Designing a minibinder against a halobacterial MarR regulator

The binder covered a patch of a MarR family transcriptional regulator from Halobacteria where a loop near the amino terminus and the start of a helix lie beside a second helix. This surface offers exposed backbone, hydrophobic and aromatic side chains, and a cluster of positive charges. All structures and binding effects described here were predicted by computation, and none was measured.

Target sequence: MRKSGKWMVLLDERILELFVESDEDYMSVSEIAEHPRIPYSSQYVGQRSRKLANHGLLYAVGNGMYTLTDEGEAYLKGEYNAAENGNAEVSTSEDAGETQDEA

Starting binder sequence: SEEEELEEAGRATHRLYDFGMANRDEEATSAFLEELLKTASPIAREKLIDAFQDTMADIKAANQ

The 64-residue binder met the target with its first and third helices. The first mutant put leucine in place of Glu7, which rested against target Leu10 from the first helix. Predicted binding was essentially unchanged, and the starting design was kept. Leucine touched the same residue, apparently gaining nothing from being more hydrophobic.

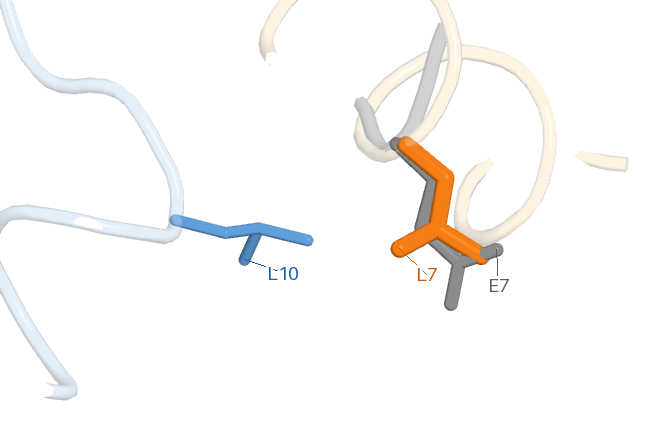
Leucine (orange) in place of binder Glu7 (gray, overlaid on the new pose), beside target Leu10 (blue). Dashes in these pictures mark polar contacts in a single prediction; a bond that most other predictions lack is treated as absent in the text.

Next came arginine in place of Glu46, a third-helix residue that only grazed target Lys6. Predicted affinity fell. Arginine also made little contact, but a positive charge near that lysine may have been repulsive.

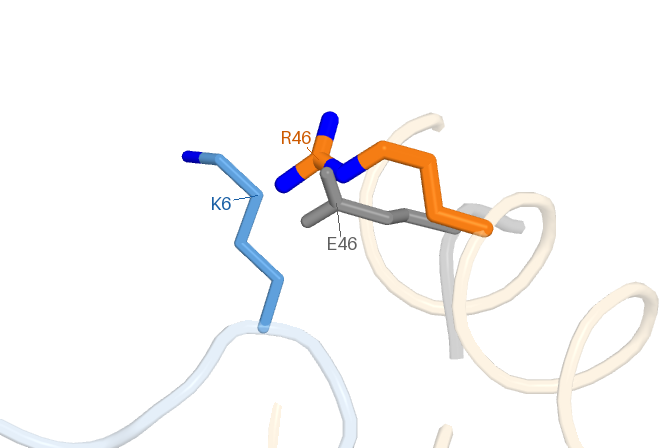
Arginine in place of binder Glu46, with target Lys6.

Glutamine in place of Leu6 was paired with histidine in place of Asp18, both in the first helix. The leucine had lain against target Leu10, and the aspartate had hydrogen-bonded to target Ser41. The calculation strongly disfavored the pair. It could not place the binder reliably, so either lost interaction might have been responsible.

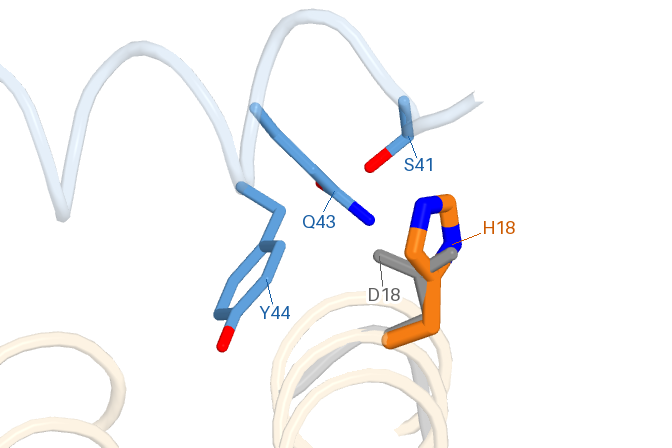
Histidine in place of binder Asp18, overlaid on the earlier pose with target Ser41, Gln43 and Tyr44.

Another first-helix mutant had glutamate in place of Gly10 and valine in place of Thr13. Glycine had scarcely reached target Tyr40 and Tyr44, while threonine had hydrogen-bonded to the latter. Predicted binding was stronger, making this the best design so far. Glu10 lay against target Val9, Leu11 and Tyr40, and hydrogen-bonded to target Tyr44 and the backbone of Leu10 and Leu11. Val13 touched target Val9 and Tyr44, while binder Lys47 lost its contact with that valine. A carboxylate suits the free backbone amides at the start of a helix, which may explain the gain, although neither substitution was tested alone.

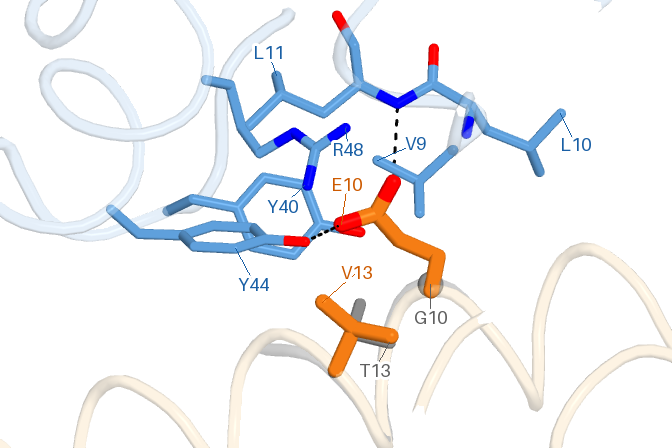
Glutamate and valine in place of binder Gly10 and Thr13, with target Val9, Leu10, Leu11, Tyr40 and Tyr44.

On that background, the third helix received glutamate in place of Lys47 and asparagine in place of Asp58. Lysine had hydrogen-bonded to the backbone of target Lys6 and Met8, and aspartate had formed a salt bridge with target Arg50. The modelled interaction became much weaker, with no dependable pose. Glutamate cannot donate hydrogen bonds to backbone carbonyls and asparagine cannot form a salt bridge, so both may have contributed.

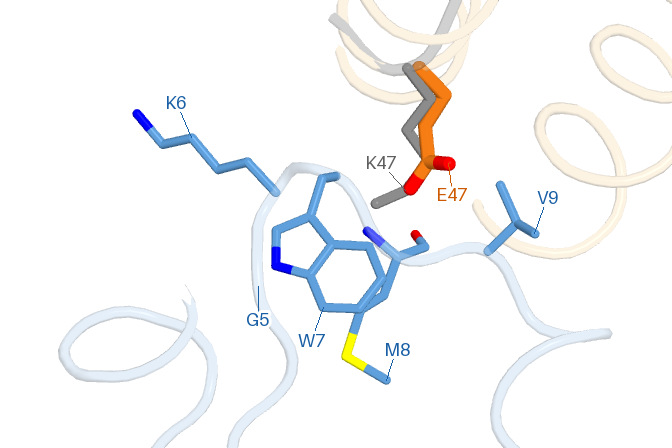
Glutamate in place of binder Lys47, overlaid on the earlier pose with the target loop from Gly5 to Val9.

Lysine in place of Glu27, a second-helix residue without lasting target contact, came with glutamine in place of the loop-binding Lys47. Predicted affinity rose, and both were carried forward. Binder Gln47 kept the hydrogen bond to the backbone of target Met8 and touched target Val9. Binder Glu10, Tyr17 and Asp54 gained hydrogen bonds to target Tyr40, Gln43 and Gln47, respectively, while binder Val13 left target Tyr44. The interface may have settled differently, but neither substitution could be credited separately.

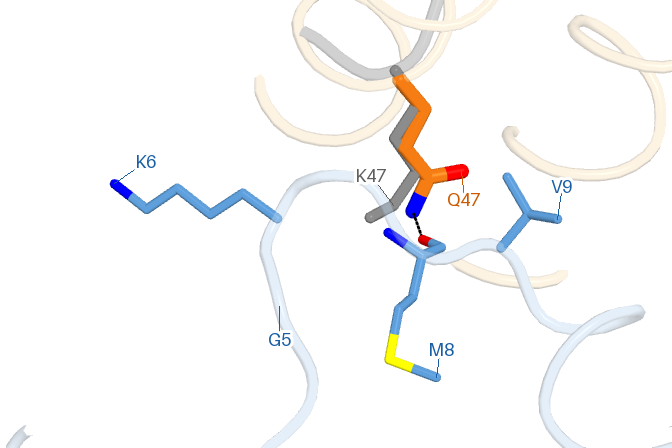
Glutamine in place of binder Lys47, with target Gly5, Lys6, Met8 and Val9.

The next mutant carried serine in place of Tyr17 and tyrosine in place of binder Gln47, the partner of target Met8. From the first helix, Tyr17 had covered target Gln43, Tyr44 and Gln47. The combination was computed to be unfavorable. Serine hydrogen-bonded to both target glutamines and still touched Tyr44, while binder Tyr47 met target Val9 without bonding to the loop backbone. The added polar contacts probably did not repay the loss of the ring or of that backbone bond.

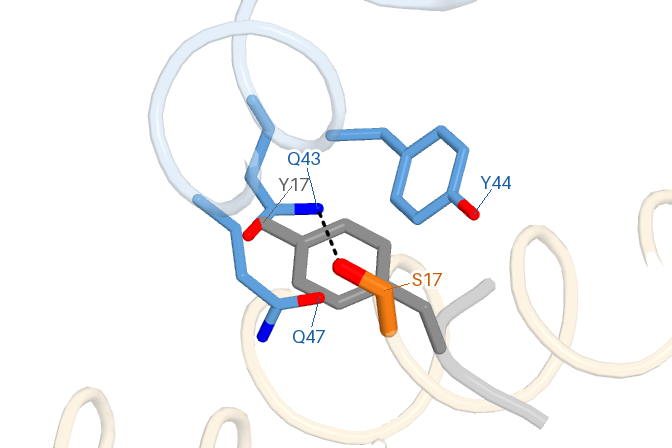
Serine in place of binder Tyr17, with target Gln43, Tyr44 and Gln47.

Phenylalanine was then tried alone in place of Tyr17, which had also hydrogen-bonded to the backbone of target Gln43. The calculation favored it, and it became the best design so far. The ring kept all three neighbors without the hydrogen bond. Packing therefore seemed to matter most here, and the hydroxyl may have cost more to strip of water than its bond returned.

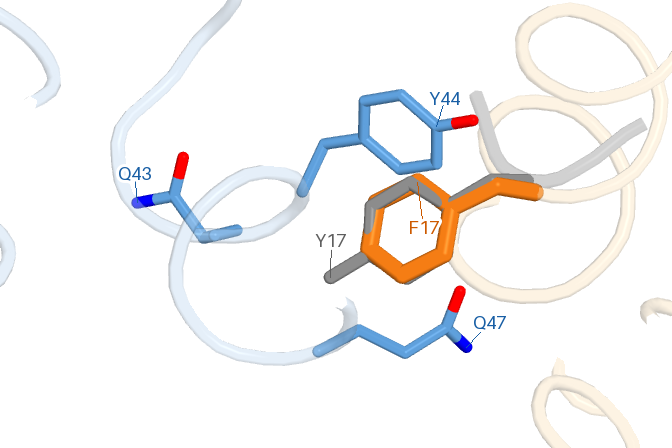
Phenylalanine in place of binder Tyr17, with target Gln43, Tyr44 and Gln47.

Asparagine in place of Asp54 and proline in place of Thr55 followed, in the third helix. Aspartate had formed salt bridges with target Arg48 and Lys51, and both binder residues had hydrogen-bonded to target Gln47. Predicted affinity fell sharply. Asn54 held no consistent contact, and Pro55 only brushed that glutamine. Lost charge and distortion of the helix by proline were both plausible causes.

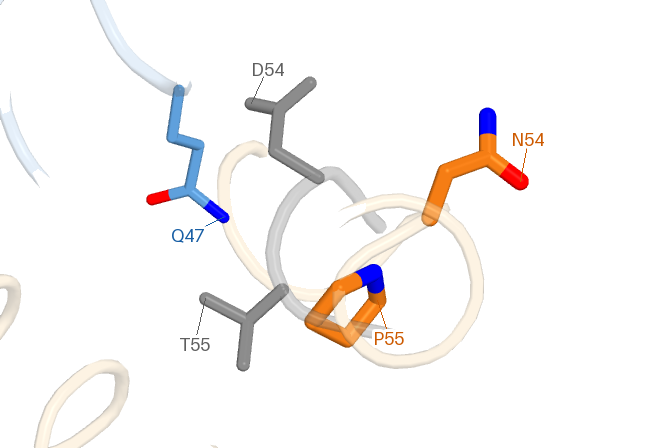
Asparagine and proline in place of binder Asp54 and Thr55 near target Gln47, with the old binder overlaid on the new pose.

Tyrosine in place of Leu6, the neighbor of target Leu10, was combined with methionine in place of binder Gln47, which contacted target Met8 and Val9. Predicted binding was far weaker. The new side chains still touched target Leu10 and Val9, but the backbone hydrogen bond disappeared, as did the bond from binder Glu10 to target Tyr40. Those losses, or the bulk of tyrosine, may have been responsible.

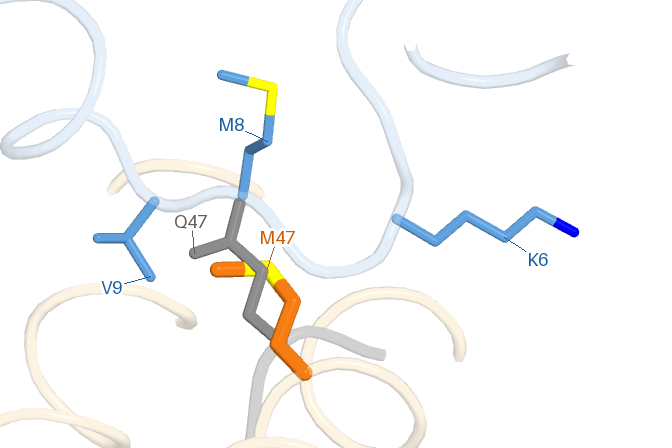
Methionine in place of binder Gln47, with target Lys6, Met8 and Val9.

Asparagine in place of Asp58 was next tested by itself. The aspartate had hydrogen-bonded to target Gln47 and paired with target Arg50. The modelled interaction weakened greatly. Asparagine hydrogen-bonded to both, but the salt bridge was gone. Since the two side chains are nearly the same shape, this pointed to the negative charge as the important feature.

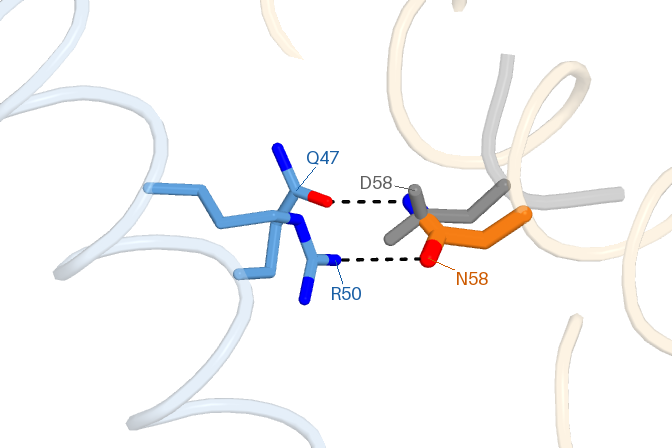
Asparagine in place of binder Asp58, with target Gln47 and Arg50.

Tyrosine in place of Leu6 returned, now with lysine in place of Asp58, altering the partners of target Leu10 and Arg50. This was computed to be highly unfavorable. No reliable pose emerged, though repulsion between the new lysine and target Arg50 was a likely contributor.

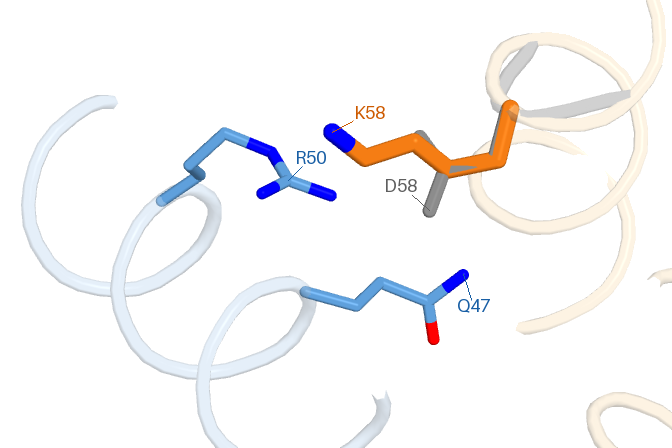
Lysine in place of binder Asp58, overlaid on the earlier pose with target Gln47 and Arg50.

The following mutant put lysine back in place of binder Gln47 and leucine in place of nearby Ile49. Glutamine had bonded to the backbone of target Met8, whereas isoleucine had no stable target contact. Predicted binding was stronger, and both substitutions were kept. Lys47 hydrogen-bonded to the backbone of target Gly5, Lys6 and Met8, as suits an ammonium group among carbonyls, while Leu49 stayed out of the interface. Lysine had earlier been removed in a favored mutant, however, so an indirect effect of Leu49 remained possible.

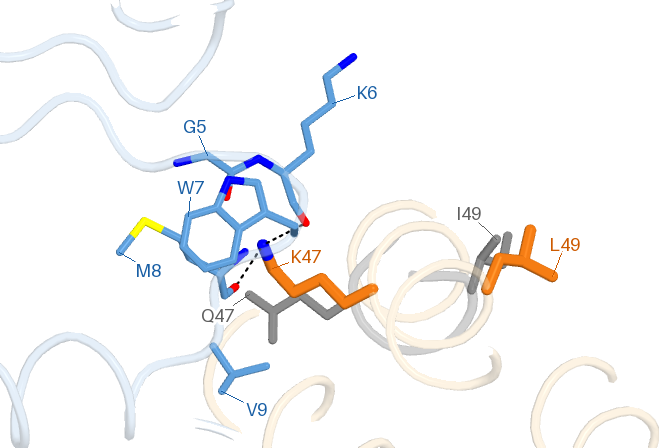
Lysine and leucine in place of binder Gln47 and Ile49, with the target loop from Gly5 to Val9.

Glutamate in place of Leu6 and valine in place of Thr55 changed the residues that touched target Leu10 and hydrogen-bonded to target Gln47. Predicted affinity dropped steeply. Both new side chains hardly reached those partners, and binder Lys47 and Asp54 each lost a hydrogen bond. Each substitution was plausibly a mismatch, with a charge facing leucine and a hydrocarbon facing an amide.

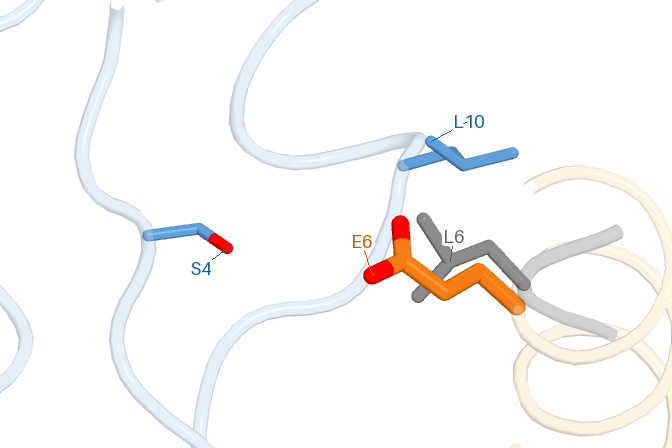
Glutamate in place of binder Leu6, with target Ser4 and Leu10.

Phenylalanine in place of Glu10 came with tyrosine in place of Ala51. Glutamate had bonded to target Tyr40 and the backbone of Leu10 and Leu11, while alanine, in the third helix, had skimmed target Arg48. The pair was heavily disfavored by the calculation and could not be positioned with confidence. Lost hydrogen bonds or crowding by the rings could have explained this.

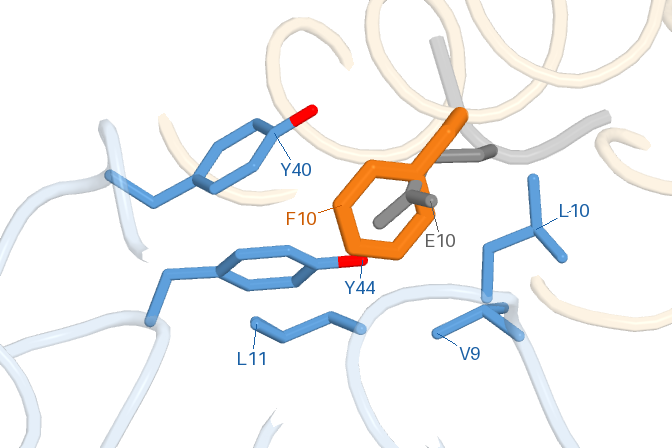
Phenylalanine in place of binder Glu10, overlaid on the earlier pose with target Val9, Leu10, Leu11, Tyr40 and Tyr44.

Methionine in place of His14, which lay against target Tyr40 and Tyr44 from the first helix, accompanied lysine in place of Asp58, the partner of target Arg50. The modelled interaction was much weaker, and the pose uncertain. The charge reversal might have been enough, so little could be concluded about methionine.

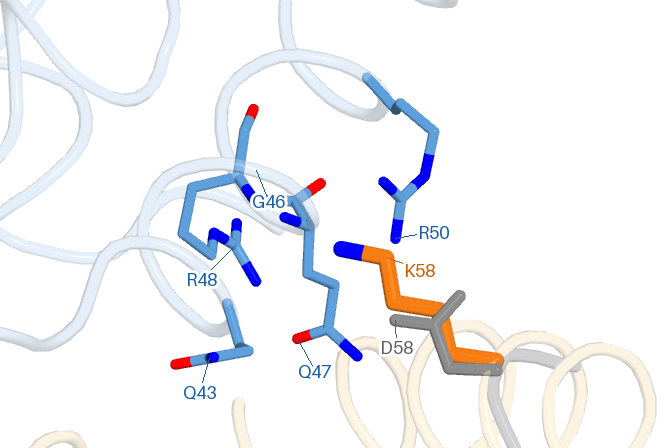
Lysine in place of binder Asp58, overlaid on the earlier pose with target Gln43, Gln47, Arg48 and Arg50.

Lysine in place of Glu46 was paired with asparagine in place of Asp54. In the best design so far, these acids formed salt bridges with target Lys6 and Lys51, respectively. Predicted binding was far weaker, again without a trustworthy pose. As before at both positions, losing negative charge opposite a basic surface was the likely reason.

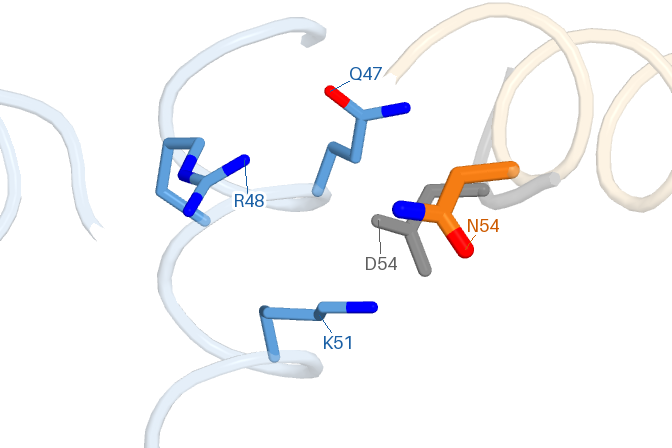
Asparagine in place of binder Asp54, overlaid on the earlier pose with target Gln47, Arg48 and Lys51.

The best design overall was the mutant that restored Lys47 and introduced Leu49. It differed from the start by Glu10, Val13, Phe17, Lys27 and Leu49, had a confidently modelled interface, and was predicted to bind far more strongly.

Final binder sequence: SEEEELEEAERAVHRLFDFGMANRDEKATSAFLEELLKTASPIAREKLLDAFQDTMADIKAANQ

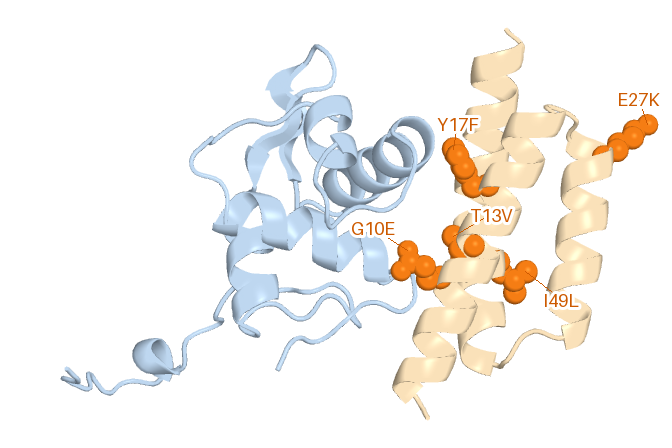
The final complex, with the target pale blue, the binder pale orange and side chains that differ from the start as orange spheres.

On the binder's first helix, the predictions favored leucine at position 6 against target Leu10, glutamate at 10 against the exposed backbone of target Leu10 and Leu11, and valine at 13 and histidine at 14 beside target Tyr44. At 17 they preferred an aromatic ring without a hydroxyl. On the third helix, they favored a hydrogen-bond donor at 47, lysine or glutamine, for the target's loop backbone, threonine at 55 for target Gln47, and acids at 46, 54 and 58 facing target Lys6, Lys51 and Arg50. Binder Asp50 also paired with target Lys51 but was never varied.

Single substitutions supported the preferences at binder positions 17, 46 and 58, while the rest were inferred from pairs. The predictions argued against neutralizing or reversing those acids, giving up hydrogen bonds to the backbone of target Met8, Leu10 and Leu11, or placing proline in the third helix.